Client: How can a nanobody grip a site that mixes greasy side chains with acidic ones and exposed backbone? The target is the molybdopterin synthase sulfur carrier subunit.

Target sequence: MVPRCQVEVLYFAKSAEITGIRSETISVPQEIKALQLWNEIETRHPRLADVRNQVIFAVRQEYVELGDQLLLLQSGDEIAIIPPISGG

Starting nanobody: QVQLVESGGGLVQAGGSLRLSCAVSGRTFSDGAMGWFRQAPGKEREFVATIIWSEGVKLYADSVKGRFTISRDTAKNMVFLQMNSLKIEDTALYYCAVARNYGGDLFDPKGGYDYWGQGTQVTVSS

A model of the two together, with the target as the first chain:
Amino acid sequence: MVPRCQVEVLYFAKSAEITGIRSETISVPQEIKALQLWNEIETRHPRLADVRNQVIFAVRQEYVELGDQLLLLQSGDEIAIIPPISGG
Amino acid sequence: QVQLVESGGGLVQAGGSLRLSCAVSGRTFSDGAMGWFRQAPGKEREFVATIIWSEGVKLYADSVKGRFTISRDTAKNMVFLQMNSLKIEDTALYYCAVARNYGGDLFDPKGGYDYWGQGTQVTVSS
């Protein structure tokens, strides 16, 4: 049984519009693949699939490629969902 | 109008450290990214690191992860590159670059960086 932790997910730009919130705390396994973490978030907000291939996904303010990379998370870690900003 | 000024380059022995600085004047790019590229003789300019300005999210080339750290000072409109454990292959002219917004490919020098500095030379000797 993998221990879980409480992480804060931050939504920027289009992802904040999609979710209707700027942040939330979620419970996730402490040891999780990057893609699986995205899937946990997308399950909570299915419309995030619309930006999945465009976002910068970051853990503790560092870019993480969505894939098989194993993440080691701690309670209080921040996950940022940053889709591109269209220029004005 | 917009001006990028790099500093901190020099000659250093392999295994040593240098800290690069880049001051951006003329404008603030709150929706943008600021970063570092490098070009060795006979090679194409390549991505080193960038930081998304408002969020502070850092991106690194695989070749520098764990050795280089990018940071910023939002009040001074400056970006920094701390380079540790330098290798001979890090020898290059290091350019500061600014993307007005981060909608392009931040890993590609041709993919969205609008402003460039003149570069600062880093030379790593054995």
């Amino acid at each position: 049984m993998v221990p879980r932790c409480q992480v804060e997910v931050l939504y920027f730009a289009k992802s904040a519009e999609i979710t209707g919130i700027r942040s939330e705390t979620i419970s996730v396994p402490q040891e999780i693949k990057a893609l699986q973490l995205w899937n946990e978030i997308e399950t909570r907000h299915p419309r995030l699939a619309d930006v999945r291939n465009q976002v910068i996904f970051a853990v503790r303010q560092e870019y993480v490629e969505l894939g098989d990379q194993l993440l080691l998370l701690q309670s209080g870690d921040e996950i940022a969902i940053i889709p591109p900003i269209s220029g004005g | 109008q917009v001006q990028l000024v790099e500093s901190g380059g020099g000659l250093v022995q392999a295994g040593g450290s240098l800290r690069l600085s880049c001051a951006v004047s003329g404008r603030t790019f709150s929706d943008g990214a600021m970063g570092w590229f490098r070009q060795a003789p006979g090679k194409e300019r390549e991505f080193v690191a960038t930081i998304i300005w408002s969020e502070g999210v850092k991106l690194y080339a695989d070749s520098v992860k764990g050795r280089f750290t990018i940071s910023r000072d939002t009040a001074k409109n400056m970006v920094f590159l701390q380079m540790n454990s330098l290798k001979i292959e890090d020898t290059a002219l290091y350019y500061c670059a600014v993307a007005r917004n981060y909608g392009g490919d931040l890993f590609d020098p041709k993919g969205g960086y609008d402003y460039w500095g003149q570069g600062t030379q880093v030379t790593v000797s054995s």

Consultant: It has to cover nonpolar surface without stranding polar groups. The structures and binding effects here are computed estimates that await experimental confirmation. Numbering runs sequentially along each chain, not by an antibody scheme. Substitutions are always in the binder, and the parent is the best design so far.

Client: If we make G56T and G103M, do we lose affinity?

Consultant: Yes, predicted affinity falls sharply. The glycines only graze target Q61, P84 and I85, and the mutant has no reliable pose. Either site may lack room for a side chain.

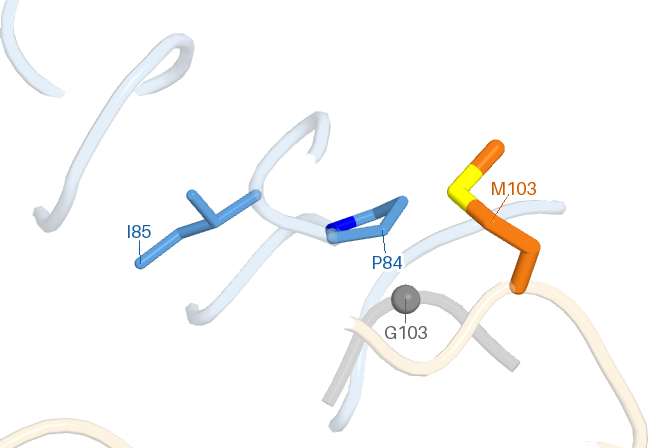
G103M overlaid on the parent's pose near target P84 and I85, with the old side chain gray, the new orange and target residues blue. Here and below, any dashes link polar atoms that lie close in one sampled model; a bond that most other predictions lack is treated as absent in the text.

Client: Does G56M with L59I bind more tightly than the parent?

Consultant: No, predicted binding is much weaker. L59 rests against target Y63 in the parent, but this mutant cannot be placed confidently. Both mutants replace G56, which casts suspicion on that change without isolating it.

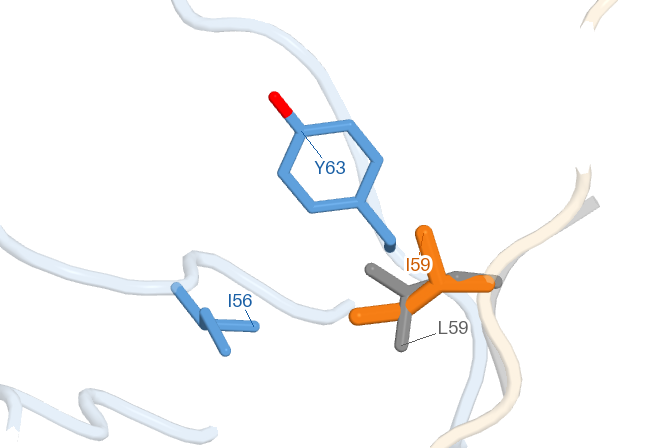
L59I near target I56 and Y63.

Client: Is Y102W a gain or a loss?

Consultant: A predicted gain. In CDR3, tyrosine packs against target I82, P84 and I85. Tryptophan covers I56, I82, P83 and P84 and adds a backbone-to-backbone hydrogen bond with I85. Its broader ring probably suits this nonpolar patch. This becomes the parent.

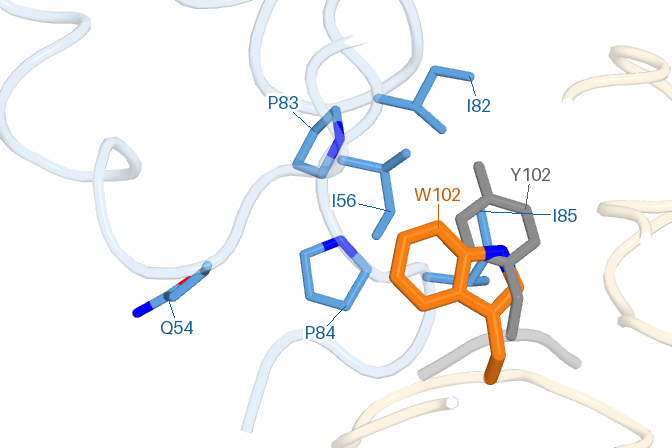
Y102W among target I56, I82, P83, P84 and I85.

Client: Does W102M cost us affinity?

Consultant: Yes, modelled affinity falls. Methionine only brushes the patch, and the bond to target I85 disappears. Being hydrophobic is apparently not enough.

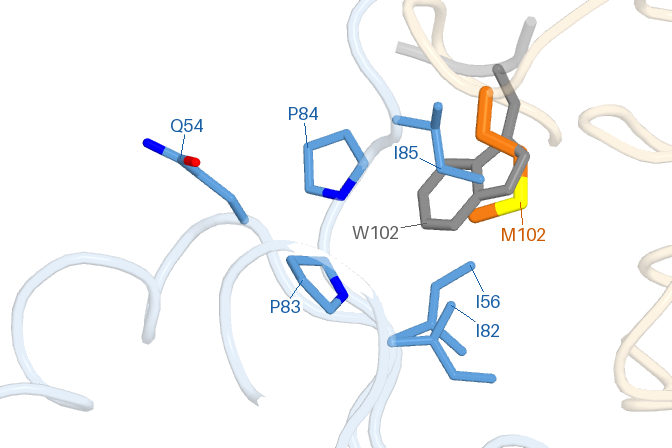
W102M beside target I56, I82 and P84.

Client: Is binding tighter with W102Y and F107K?

Consultant: No, it is predicted to be far weaker, with no dependable pose. Y102 works in the starting design, so the likely cause is F107K, which replaces a ring lying against target Y63 with a charged chain.

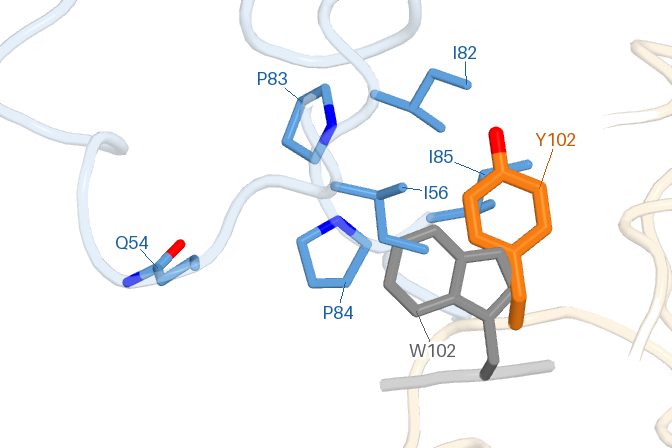
W102Y near target I82, P84 and I85.

Client: Gain or loss for V57M?

Consultant: A large predicted loss. In CDR2, valine nestles against target A58, Q61 and I82. Methionine yields no convincing pose, perhaps because it is too long for that space.

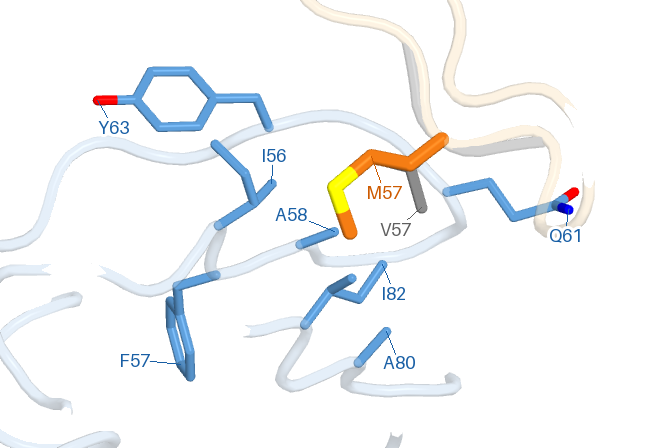
V57M overlaid on the parent's pose by target A58, Q61 and I82.

Client: If we make I52L and E55T, does affinity drop?

Consultant: No, we are predicted to gain it. L52 keeps target I56 and also reaches I82. T55 preserves glutamate's packing on F12 and I82 and its backbone hydrogen bond to Q61. Added packing or less charge beside greasy residues may help, although W102 loses its I85 bond in this model. Both substitutions carry forward.

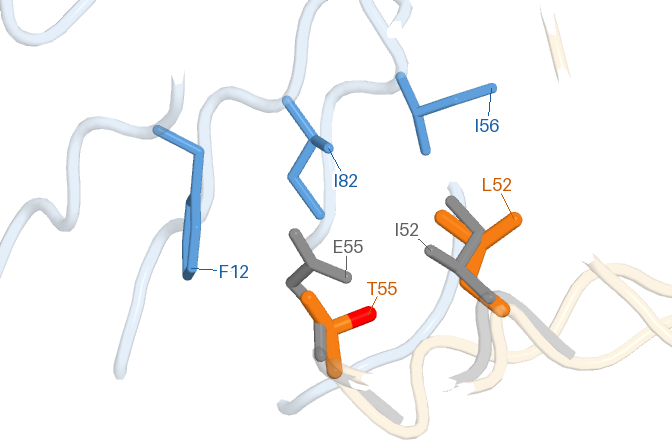
E55T and I52L with target F12, I56 and I82.

Client: Does L52T with T55V bind more tightly?

Consultant: No, computed binding is much weaker. V55 keeps threonine's contacts, but T52 loses target I82 and hardly reaches I56, suggesting it is too short and polar. Binder V57 and Y60 also come away from target Q61 and E62, respectively.

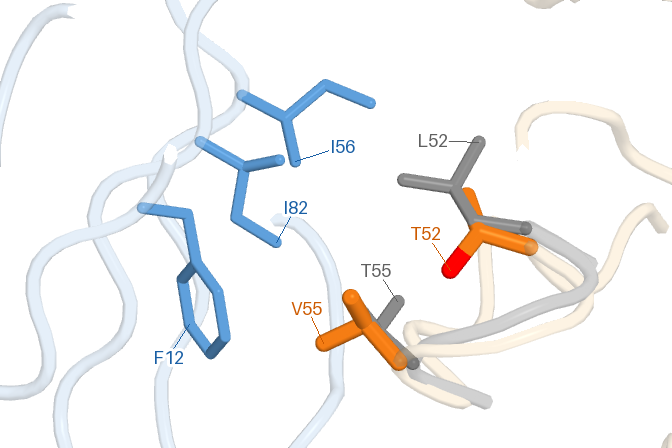
T55V and L52T with target F12, I56 and I82.

Client: Are T55Y and K58R a gain or a loss?

Consultant: A gain, by prediction. Y55 gives up target I82 but packs on L10, F12, Q61 and A80, keeps the backbone bond to Q61 and hydrogen-bonds to E78. R58 retains lysine's backbone pairing with Q61 and Y63, adding packing on Q61, a bond to the R60 backbone and a salt bridge with E62. Binder V57 shifts from target I82 to E62. Either substitution could be responsible, and both enter the parent.

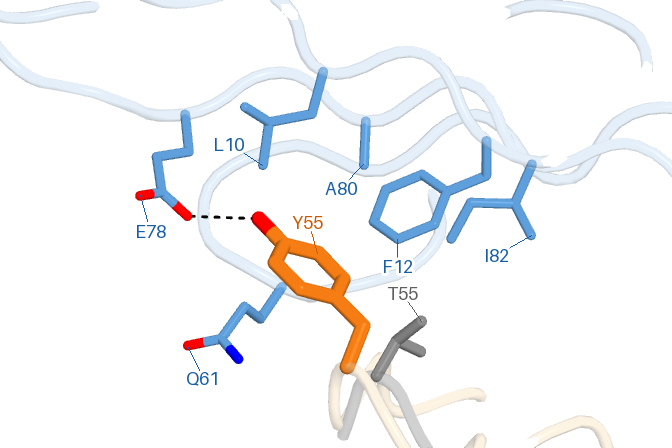
T55Y among target L10, F12, Q61, E78 and A80.

Client: Do we lose affinity with R58Y and L59M?

Consultant: Yes, predicted affinity falls steeply. M59 still meets target Y63 and Y58 keeps the backbone pairing, but the E62 salt bridge and R60 bond go. Binder Y55 also loses target L10, E78 and its packing on Q61, so the loop seems to shift.

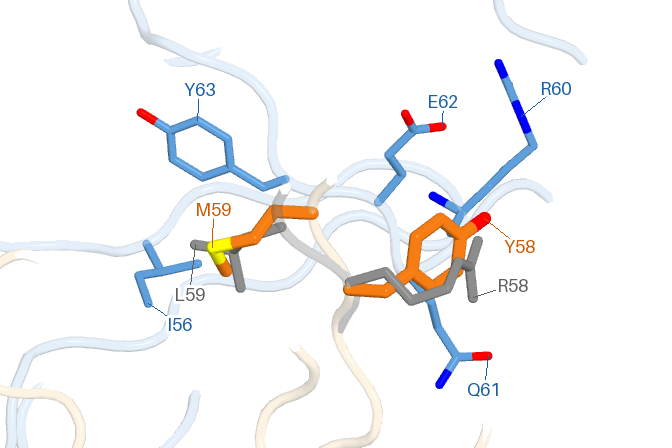
R58Y and L59M near target R60, Q61, E62 and Y63.

Client: Does D31S with L59E tighten binding?

Consultant: No, it is expected to be far weaker, and no trustworthy pose emerges. In the parent, D31 in CDR1 touches target I85 and L59 covers Y63. Glutamate near target E62 may be repelled, but the two effects cannot be separated.

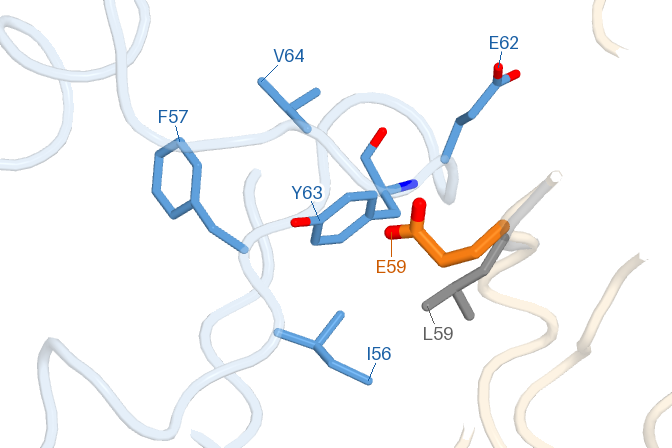
L59E overlaid on the parent's pose near target E62 and Y63.

Client: Which way do R58T and W102Y take us?

Consultant: To a large predicted loss. T58 keeps the backbone pairing but loses target E62 and R60, and binder Y55 again leaves L10 and E78. Y102 still covers much of its patch, bonding to the target P83 backbone instead of I85.

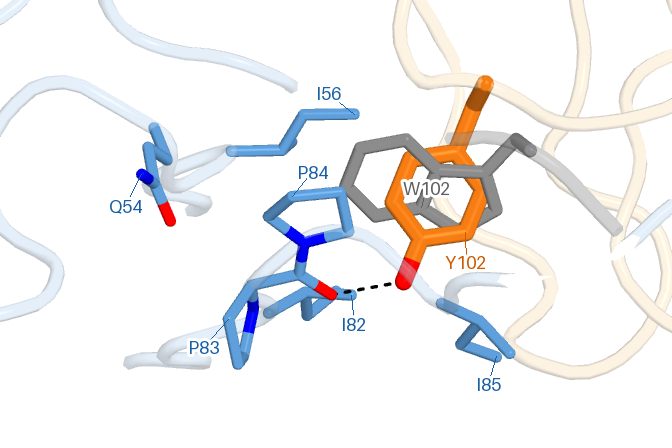
W102Y among target I56, I82, P83, P84 and I85.

Client: If we make R58D, do we lose affinity?

Consultant: Yes, heavily in the prediction, with no credible pose. Aspartate puts a negative charge where arginine pairs with target E62, so repulsion is plausible.

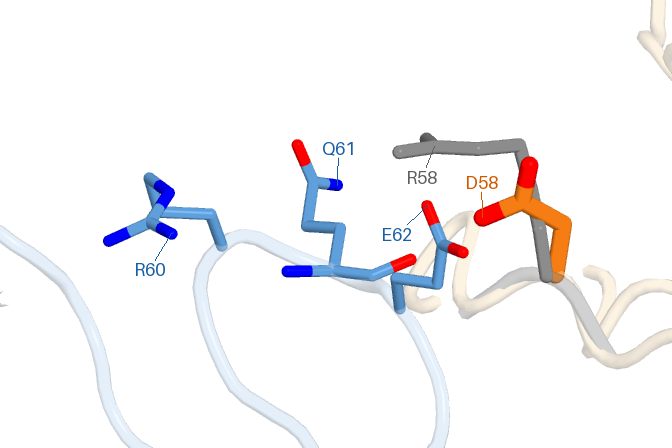
R58D overlaid on the parent's pose by target R60, Q61 and E62.

Client: Does Y55R bind more tightly?

Consultant: No, modelled binding is much weaker. Arginine keeps target F12 and the backbone bond to Q61 but loses L10, A80 and E78. Despite its charge it forms no salt bridge with E78, and it probably covers the nonpolar surface less well than a ring.

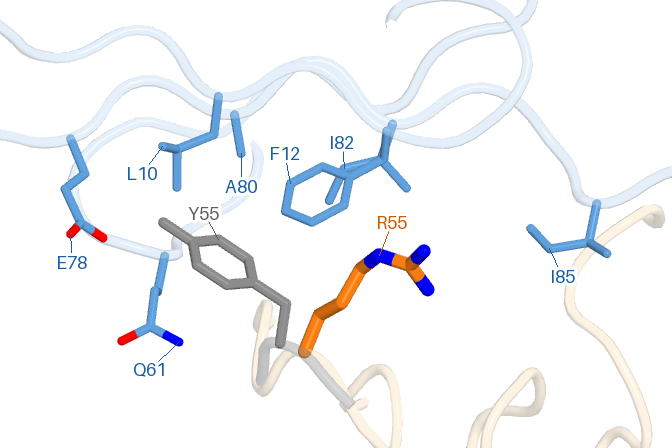
Y55R near target L10, F12, E78 and A80.

Client: Gain or loss for V57S with W102I?

Consultant: A large computed loss. Serine scarcely reaches target A58 and Q61, where valine packs, and I102 holds only P84 of tryptophan's patch. Binder R58 loses its salt bridge too. Both smaller side chains may leave gaps.

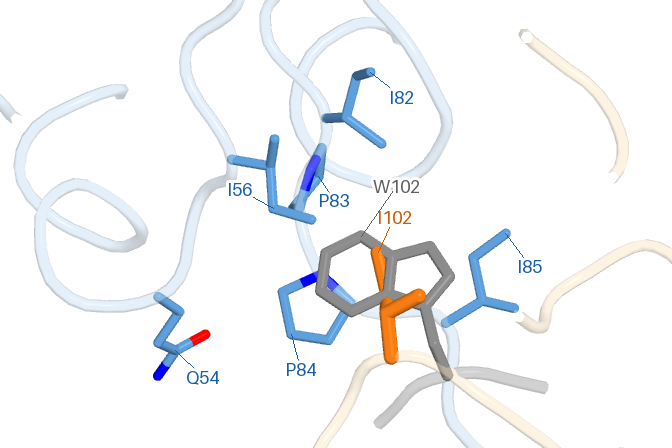
W102I beside target I82, P83 and P84.

Client: Does affinity suffer with Y55N?

Consultant: Yes, predicted affinity falls sharply. Asparagine keeps target F12 and the backbone bond to Q61 but seems too short for L10, A80 and E78. Binder R58 also loses target E62, and W102 loses I56.

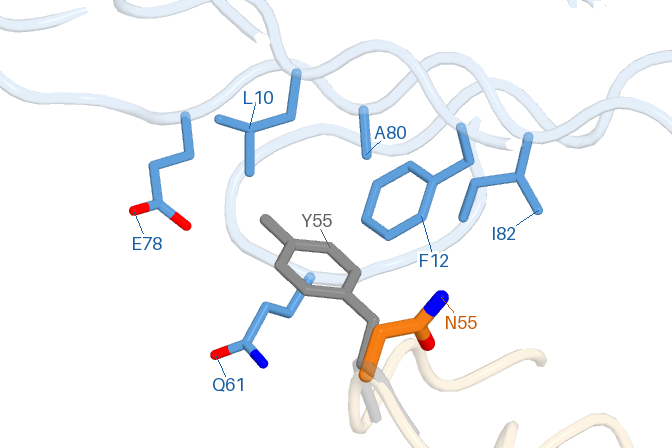
Y55N near target L10, F12, E78 and A80.

Client: Is R58T alone tighter than the parent?

Consultant: No, predicted binding is weaker. The backbone pairing survives, but the links to target E62 and R60 go, as do binder Y55's to L10 and E78. Arginine may help seat the whole loop. The drop is smaller than with W102Y added, which again favors tryptophan over tyrosine.

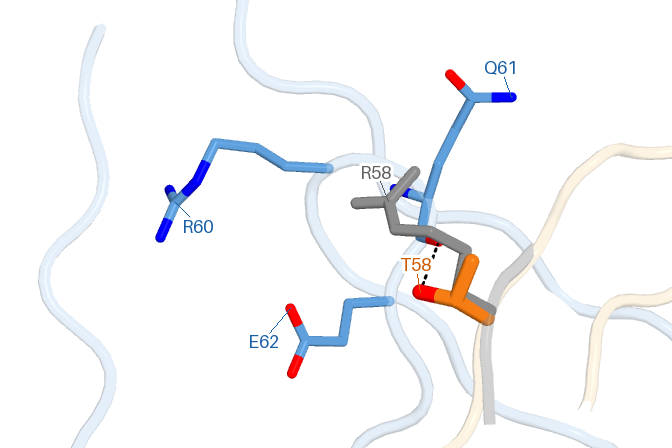
R58T beside target R60, Q61 and E62.

Client: Are D31E and W102N a gain or a loss?

Consultant: Seemingly neither: a predicted wash, so the parent stays. E31 touches target I85 as aspartate does. N102 packs only on P84 but hydrogen-bonds to the P83 and I85 backbone, which may offset the lost packing. Binder R58 loses its salt bridge, so the contacts do not fully explain the tie.

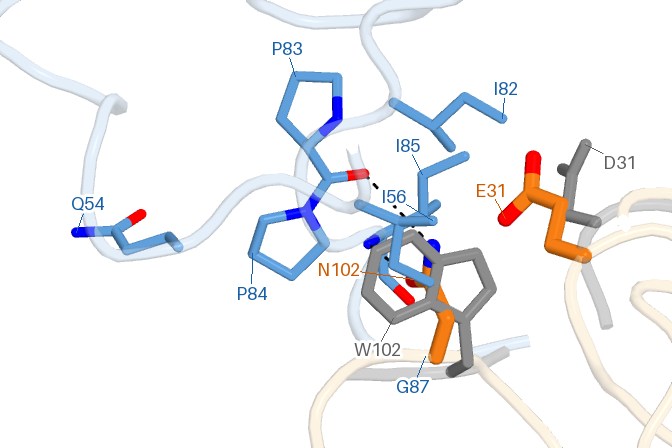
W102N and D31E near target P83, P84 and I85.

Client: Which design is best overall?

Consultant: The one carrying I52L, E55Y, K58R and Y102W. It is predicted to bind far better than the start, with a confidently modelled interface.

Final nanobody: QVQLVESGGGLVQAGGSLRLSCAVSGRTFSDGAMGWFRQAPGKEREFVATILWSYGVRLYADSVKGRFTISRDTAKNMVFLQMNSLKIEDTALYYCAVARNWGGDLFDPKGGYDYWGQGTQVTVSS

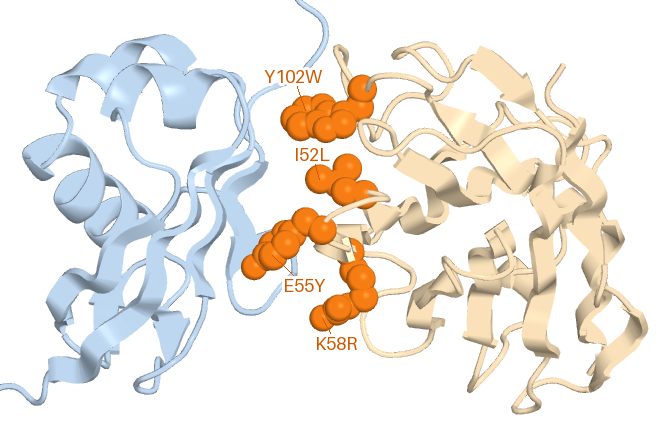
The final complex, with the target pale blue, the binder pale orange and the changed side chains as orange spheres.

Client: So what does this target want from a binder?

Consultant: The predictions favor a CDR2 whose backbone pairs with target Q61 and Y63. Along it, they favor leucine at 52 against target I56 and I82, tyrosine at 55 spanning L10, F12 and A80 to reach E78, compact valine at 57, and arginine at 58 facing E62. Binder L59 and F107 supply nonpolar cover for target Y63. At 102, tryptophan suits the target's I82 to I85 stretch, though asparagine, bonding to the backbone there, keeps pace when paired with D31E.

They disfavor arginine or asparagine at 55, methionine at 57 or 102, an acid at 58 and lysine at 107. Replacing the binder's glycines, placing small polar residues at 52 or 57, or putting an acid at 59 also looks risky, though that evidence comes only from paired substitutions.